# Editing a minibinder against a DUF1259 protein

A phenylalanine sits on one strand of our target, a DUF1259 domain-containing protein from Planococcaceae, and the starting minibinder gathered hydrophobic side chains around its ring. From that 66-residue design, a script made a series of variants, each built on the best design so far, here called the template. The structures and all shifts in binding came from computation, not from measurement.

Target sequence: MSQLKETAIEVASLLDAEVEVTGETCLVKKKRQLNIHTDQNNFSCMLELDISFKKLKDNGHAMNIAEILLLPEELPAFTAAWSSFYRPLPVNFKQRCETNPNIVCLHLESMECPKDFAARLSAALQALEPLESIS

Starting binder: QSTYEKMDEVIEKGDEGMEEKLIKLFKEVQKKGLSFQEYLERLEKKGNDKIYERVTLIMLKFLLNQ

The predicted pose of the binder on its target:
């Protein structure tokens, strides 16, 4: 089994998602449910997270990229979990945040082992889950 | 022709004005007390993930901008 496929399996497990490997790129097929509560409606939808890594090196590092759509009220919990993860962010980490309108698009990228990026992302996403997710 | 059927036609045509036309129909959905959730579930059953996601984003922009 290639290093790429082994790494993709690790990422799939950490993010609880299917992965697709095409050439040098691993794409993660993960969706999240957004729940919106307004005066008139409770609204629920599924949005795809855009997560990938590419150009995996022999040392296990790759270019990791995620674009995550968040409600503005979700950003503090996501950011707190993202920044408090026990592994420090790599020096090459880059973040960009765009708002349009009342939807936050968070771009995250780093050169690191994909399992470290995936673990941090998994922790940040779990901070968005409701404490009582029952029927 | 129902509001949902009007939305279906706008989406199927898919021309440059789709977002603006959908927003007008979303106002009709609100005025008539129809369900946005029901329409998204209907769209999800059609199985086109790209259309579902695009319409969902337009709907989110509409609902959150009120």

That phenylalanine, target F43, met F36 and L40 from the binder's third helix and M59, L60 and L63 from its fourth. The fourth helix also ran past target C45 and L47, and near its end binder L64 reached target I36, N102 and I103. All edits below were made in the binder.

## Variant 1: F36L

The edit F36L improved predicted binding. In the third helix, phenylalanine had rested against target F43, whereas the smaller leucine only grazed it. Neighbouring binder Q37 now leaned on that ring, which may have compensated. This variant became the template.

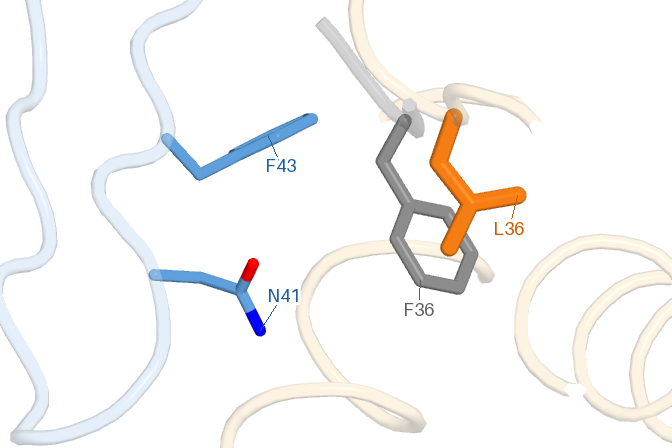
F36L beside target N41 and F43, with the old side chain in gray, the new one in orange and target residues in blue. The close-ups each come from a single predicted structure, whose polar contacts are dashed; only those that persist from model to model count as bonds in the text.

## Variant 2: G17K, Q37E, L40F and Y52G

Together, G17K, Q37E, L40F and Y52G ranked worse, and the template stayed. The variant could not be placed reliably on the target. Binder Q37 and Y52 had hydrogen-bonded to the backbone of target S44 and M46, respectively, and binder L40 had touched target F43, while loop residue G17 had no lasting contact. Disturbing that hold on the strand was a plausible cause.

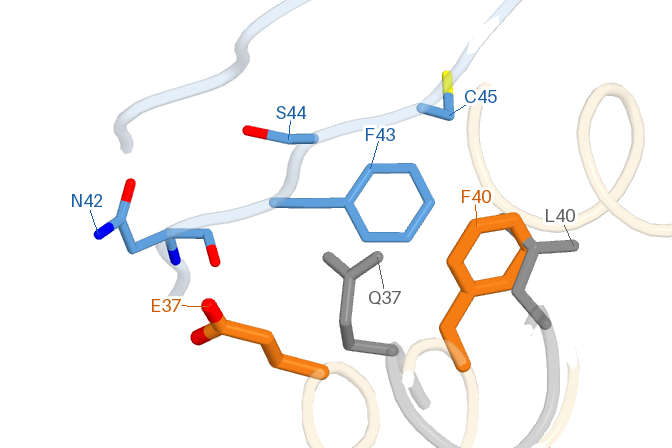
Q37E and L40F near target F43, S44 and C45.

## Variant 3: I11V, K46L, L63V and L64Y

Combining I11V, K46L, L63V and L64Y brought a large predicted gain, and all four edits were carried forward. Binder Y64 kept leucine's contacts with target I36, L71 and I103 and its backbone hydrogen bond to N102. It also reached target T38 and P72 and hydrogen-bonded to E73. Tyrosine suits such a spot, offering a ring to nonpolar neighbours and a hydroxyl to the acid.

Binder V63 touched target N41 as well as F43, and binder Q30 gained a hydrogen bond to N41. Binder positions 11 and 46 stayed off the interface. The contacts pointed toward Y64, but this variant could not divide the credit.

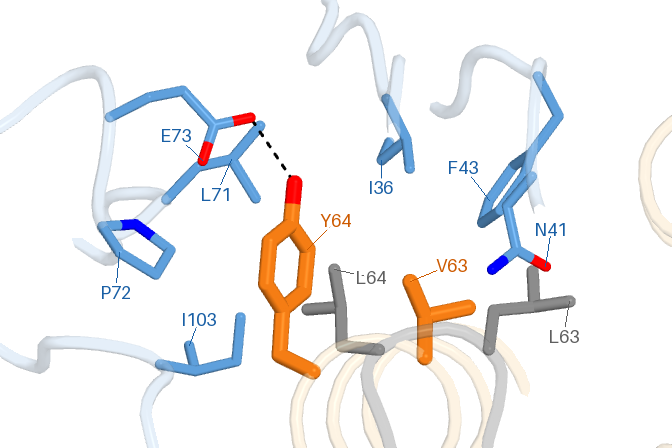
L64Y and L63V among target I36, N41, F43, L71, P72 and E73.

## Variant 4: L36F

With L36F, predicted affinity fell sharply. Leucine had only brushed target N41 and F43, yet restoring phenylalanine left the binder without a dependable placement. Those faint contacts did not explain so large a loss. The template kept L36.

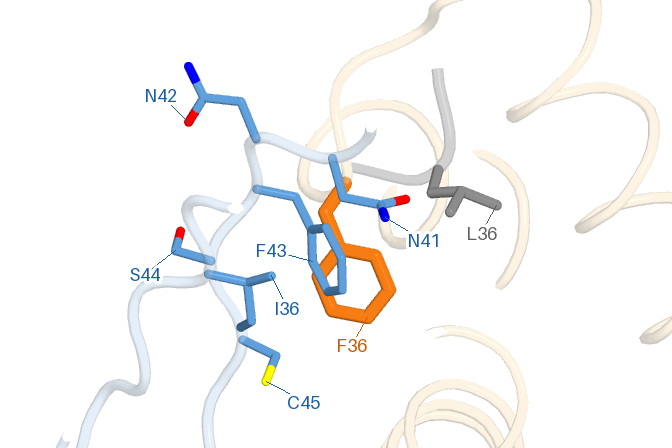
L36F near target N41, F43 and S44, with the variant laid onto the template's pose.

## Variant 5: V29A, Y52G, V63L and Y64L

The set V29A, Y52G, V63L and Y64L ranked far worse and was dropped. Glycine at binder position 52 gave up both the packing and the hydrogen bond with target M46, and may have loosened its helix. Binder L64 no longer reached target T38, P72, E73 or I103. Binder L63 kept valine's partners, and position 29 had none, so the two missing tyrosines were the likelier causes.

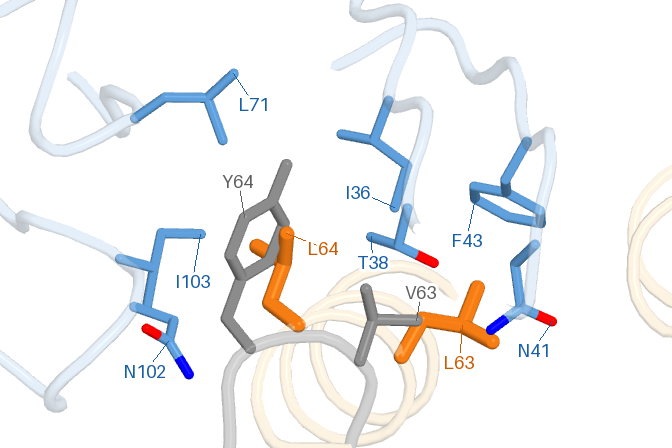
Y64L and V63L with target I36, N41, F43, L71 and N102.

## Variant 6: L60F and V63L

Pairing L60F with V63L greatly reduced predicted binding. In the template, L60 lay against target I36 and I103, and V63 against target N41 and F43. Both edits added bulk to the same face of the fourth helix, so crowding was possible, though there was no trustworthy complex to inspect. Neither edit was kept.

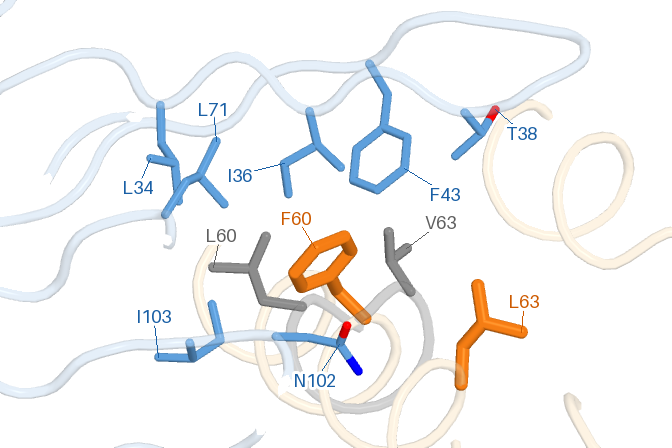
L60F and V63L near target L34, I36, F43 and I103.

## Variant 7: L36F and L46K

Made together, L36F and L46K ranked better and gave the new template. Binder F36 settled against target F43, ring to ring, where leucine had made only glancing contact. Binder position 46 had no steady contact as either residue.

This design differed from variant 4 only in having lysine there, so a residue off the interface mattered. Lysine may have suited an exposed face of the third helix better than leucine, but the contacts could not confirm that.

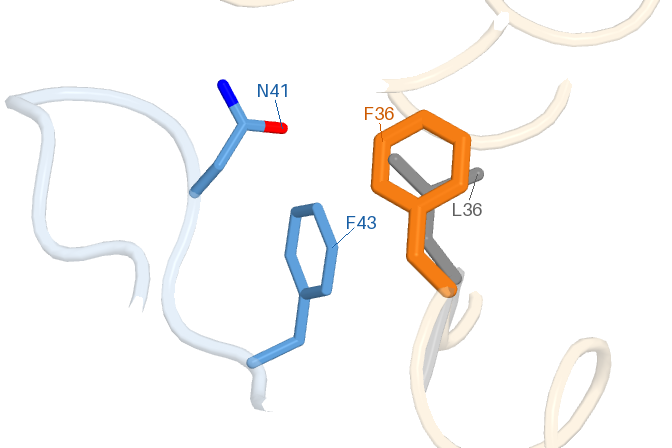
L36F next to target N41 and F43.

## Variant 8: E53D and V63F

E53D with V63F produced a large predicted loss, leaving the template as it was. Aspartate at binder position 53 still held a negative charge near target E48. Binder F63 added target T38 to valine's partners, but binder Q30 lost its hydrogen bond to target N41, and binder L57 and L60 came off target L47 and C45, respectively. The bigger ring may have nudged the helix out of place.

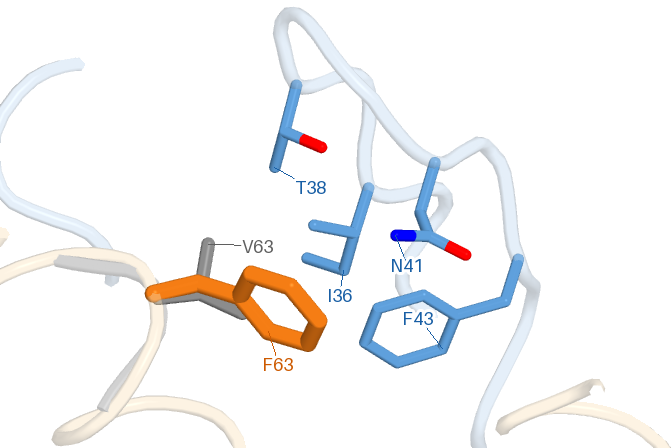
V63F among target I36, T38, N41 and F43.

## Variant 9: Y64L

On its own, Y64L reduced predicted binding. Leucine retained the backbone hydrogen bond to target N102 and the contact with I103, but lost target I36, T38, L71, P72 and E73. This edit isolated the value of the tyrosine, probably a mix of its reach and its hydroxyl. Y64 stayed in the template.

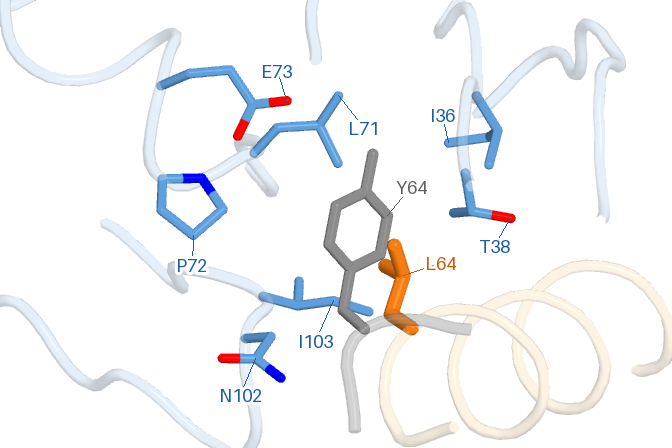
Y64L with target I36, L71, P72, E73, N102 and I103.

## Variant 10: E9K, V11I, E53K and Y64F

Predicted affinity fell with E9K, V11I, E53K and Y64F, and none was retained. Binder K53 traded the like-charge pairing with target E48 for a salt bridge to target D50, which looked favorable. Binder F64, lacking a hydroxyl, lost the hydrogen bond to target E73 along with packing against P72 and I103. Binder positions 9 and 11 were off the interface. The cost at position 64 may have outweighed any benefit of the bridge.

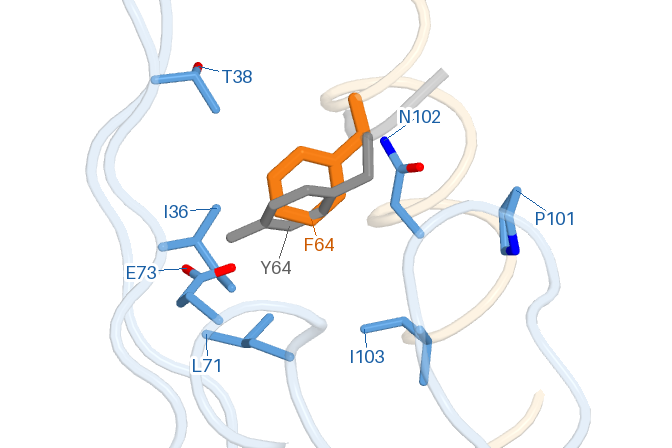
Y64F beside target I36, T38, L71, E73 and N102.

## Variant 11: Q30L, L43R, V63L and Y64L

The variant carrying Q30L, L43R, V63L and Y64L ranked far worse and was set aside. Its position on the target was uncertain. Leucine side chains could not supply the hydrogen bonds that binder Q30 and Y64 had made to target N41 and E73. Binder L43 had no regular target partner, though a charge there might have disturbed the binder's own fold.

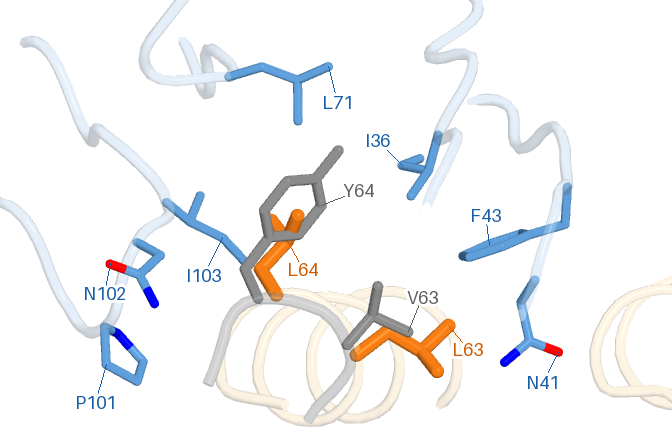
Y64L and V63L near target I36, N41, F43 and I103.

## Variant 12: Y64K

The single edit Y64K was expected to hurt binding badly. Lysine formed a salt bridge with target E73 and touched N102, but abandoned the ring's contacts with target I36, T38, L71, P72 and I103. Matching the charge apparently could not replace filling this largely nonpolar pocket. The template kept its tyrosine.

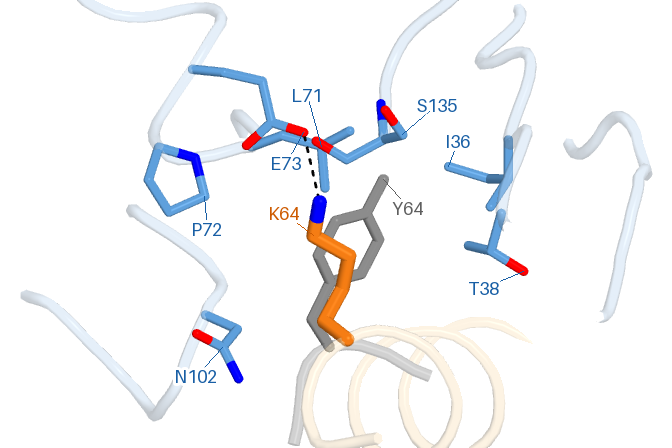
Y64K with target I36, L71, P72, E73 and N102.

## Variant 13: F62Y

F62Y left predicted binding essentially unchanged. Although binder position 62 lay in the fourth helix, neither ring engaged the target steadily, so the added hydroxyl presumably had little to offer. The edit was not adopted.

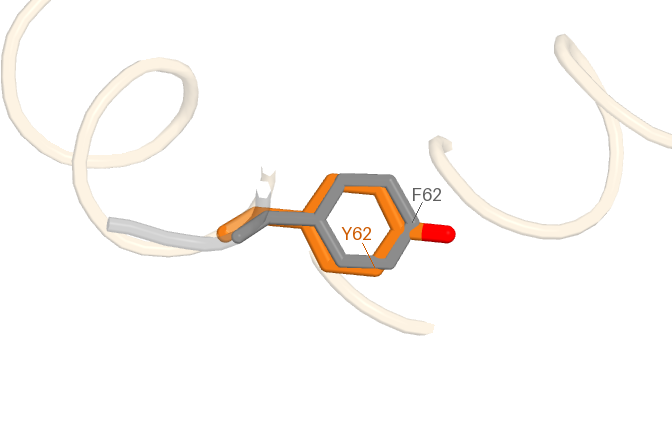
F62Y, with no target residue close enough to be drawn.

## Variant 14: Q37H, Y52E, L57G and L60F

Q37H, Y52E, L57G and L60F together caused a steep predicted loss and were discarded. No reliable binding mode emerged. Each edit replaced an interface residue: binder Q37 had met target F43 and S44, Y52 target M46, L57 target L47, and L60 target I36, C45 and I103. With so much altered along the strands, no single edit could be blamed.

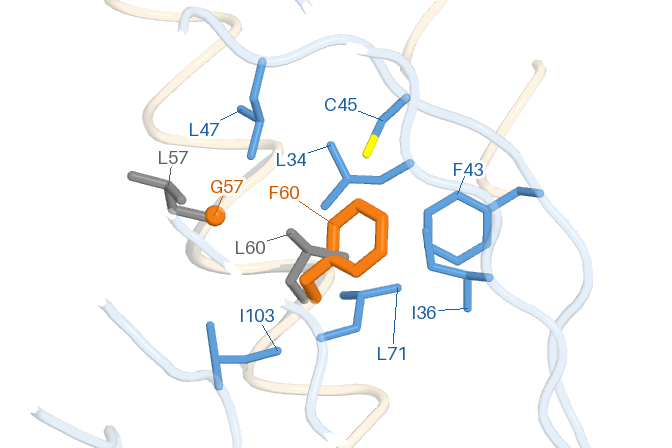
L60F and L57G near target I36, C45, L47 and I103, with the variant laid onto the template's pose.

## Variant 15: K13E

The K13E variant ranked about level with the template, which was retained. Neither lysine nor glutamate at this binder position made lasting contact with the target, which probably explained why reversing the charge mattered so little.

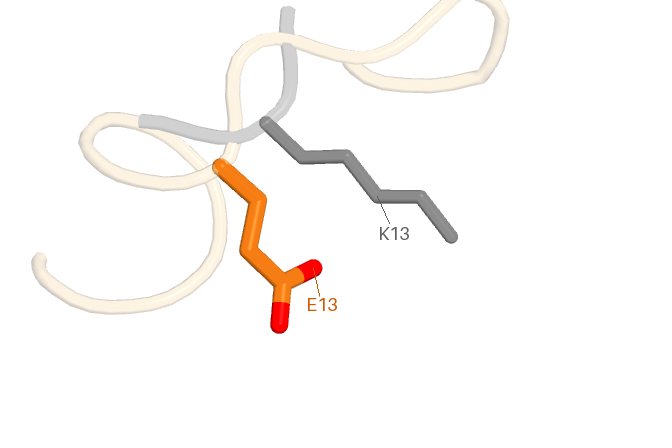
K13E, with no target residue near enough to appear.

## Variant 16: Q37K and Y64L

Predicted binding was much reduced by Q37K plus Y64L, and the pair was not kept. Binder K37 hardly reached target F43 and lost glutamine's hydrogen bond to the backbone of target S44. Binder L64 held only target N102 and I103. Since Y64L alone had cost less in the same template, the glutamine appeared to make its own contribution.

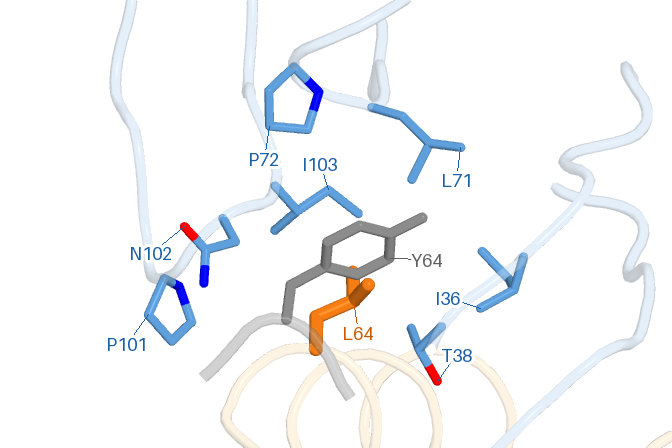
Y64L among target I36, L71, P72, N102 and I103.

## Variant 17: Y52F, L57A, L60Q and N65H

With Y52F, L57A, L60Q and N65H, the design ranked far worse, so the template stood. The modelled complex was too uncertain to read. Alanine shortened the side chain that had met target L47, and glutamine put a polar group where leucine had faced target I36, C45 and I103. Weaker hydrophobic packing was a reasonable guess, though the binder's contacts with target M46 and P101 were also at stake.

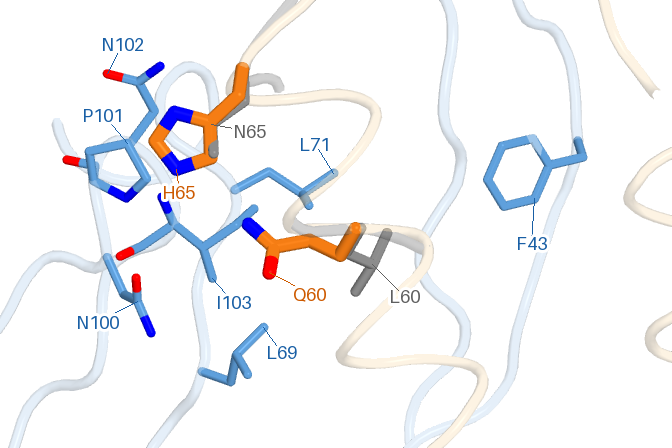
L60Q and N65H near target F43, P101, N102 and I103, with the variant laid onto the template's pose.

## Variant 18: F36P and Q37E

Under F36P and Q37E, predicted affinity fell a long way, and neither edit was taken up. Binder P36 still touched target F43, but proline can strain a helix. Binder E37 hydrogen-bonded to target S44, yet lacked glutamine's bond to that residue's backbone and its packing against target F43 and S44. Either edit could have been responsible.

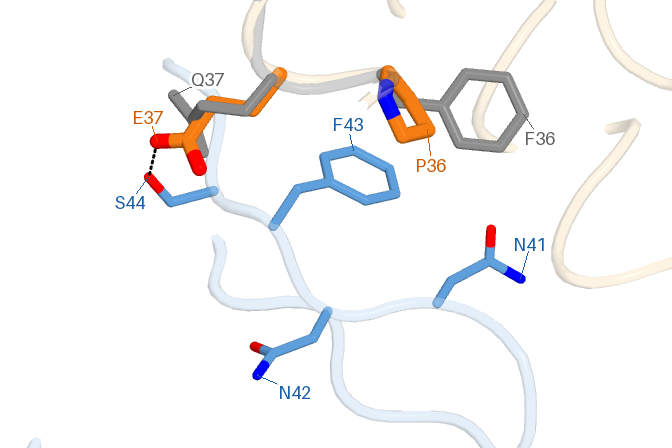
Q37E and F36P beside target N41, N42, F43 and S44.

## The final design

The best design overall was variant 7, which ranked far better than the start and had a confidently predicted interface. Binder positions 36 and 46 had returned to their starting residues, leaving I11V, L63V and L64Y as the net edits.

Final binder: QSTYEKMDEVVEKGDEGMEEKLIKLFKEVQKKGLSFQEYLERLEKKGNDKIYERVTLIMLKFVYNQ

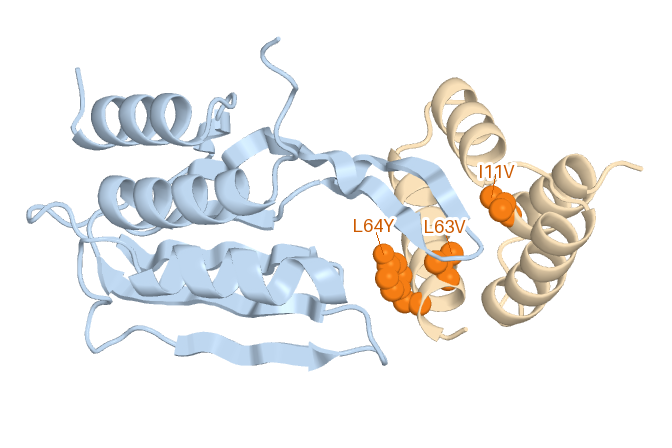
The whole final complex, with the target in pale blue, the binder in pale orange and side chains that differ from the start as orange spheres.

## What this target wants from a binder

The predictions most clearly favored tyrosine at binder position 64, with its ring among target I36, L71, P72 and I103 and a hydrogen bond to E73. Leucine ranked worse there, and lysine far worse despite its salt bridge. Next door, they leaned toward a compact valine at 63, although that position was never edited alone.

Along the target's strands, the favored design covered F43, C45, L47 and I36 with hydrophobic side chains from binder F36, L40, L57, M59 and L60. Hydrogen bonds flanked that patch, from binder Q30 to target N41 and from binder Q37 and Y52 to the target's backbone. The choice between phenylalanine and leucine at binder position 36 depended on the rest of the sequence, and phenylalanine fared far better alongside binder K46 than L46.

On the evidence of combined edits, the predictions argued against extra bulk at binder positions 60 and 63, small or polar replacements for the leucines at 57 and 60, a charge at 37, and glycine or proline in the contacting helices.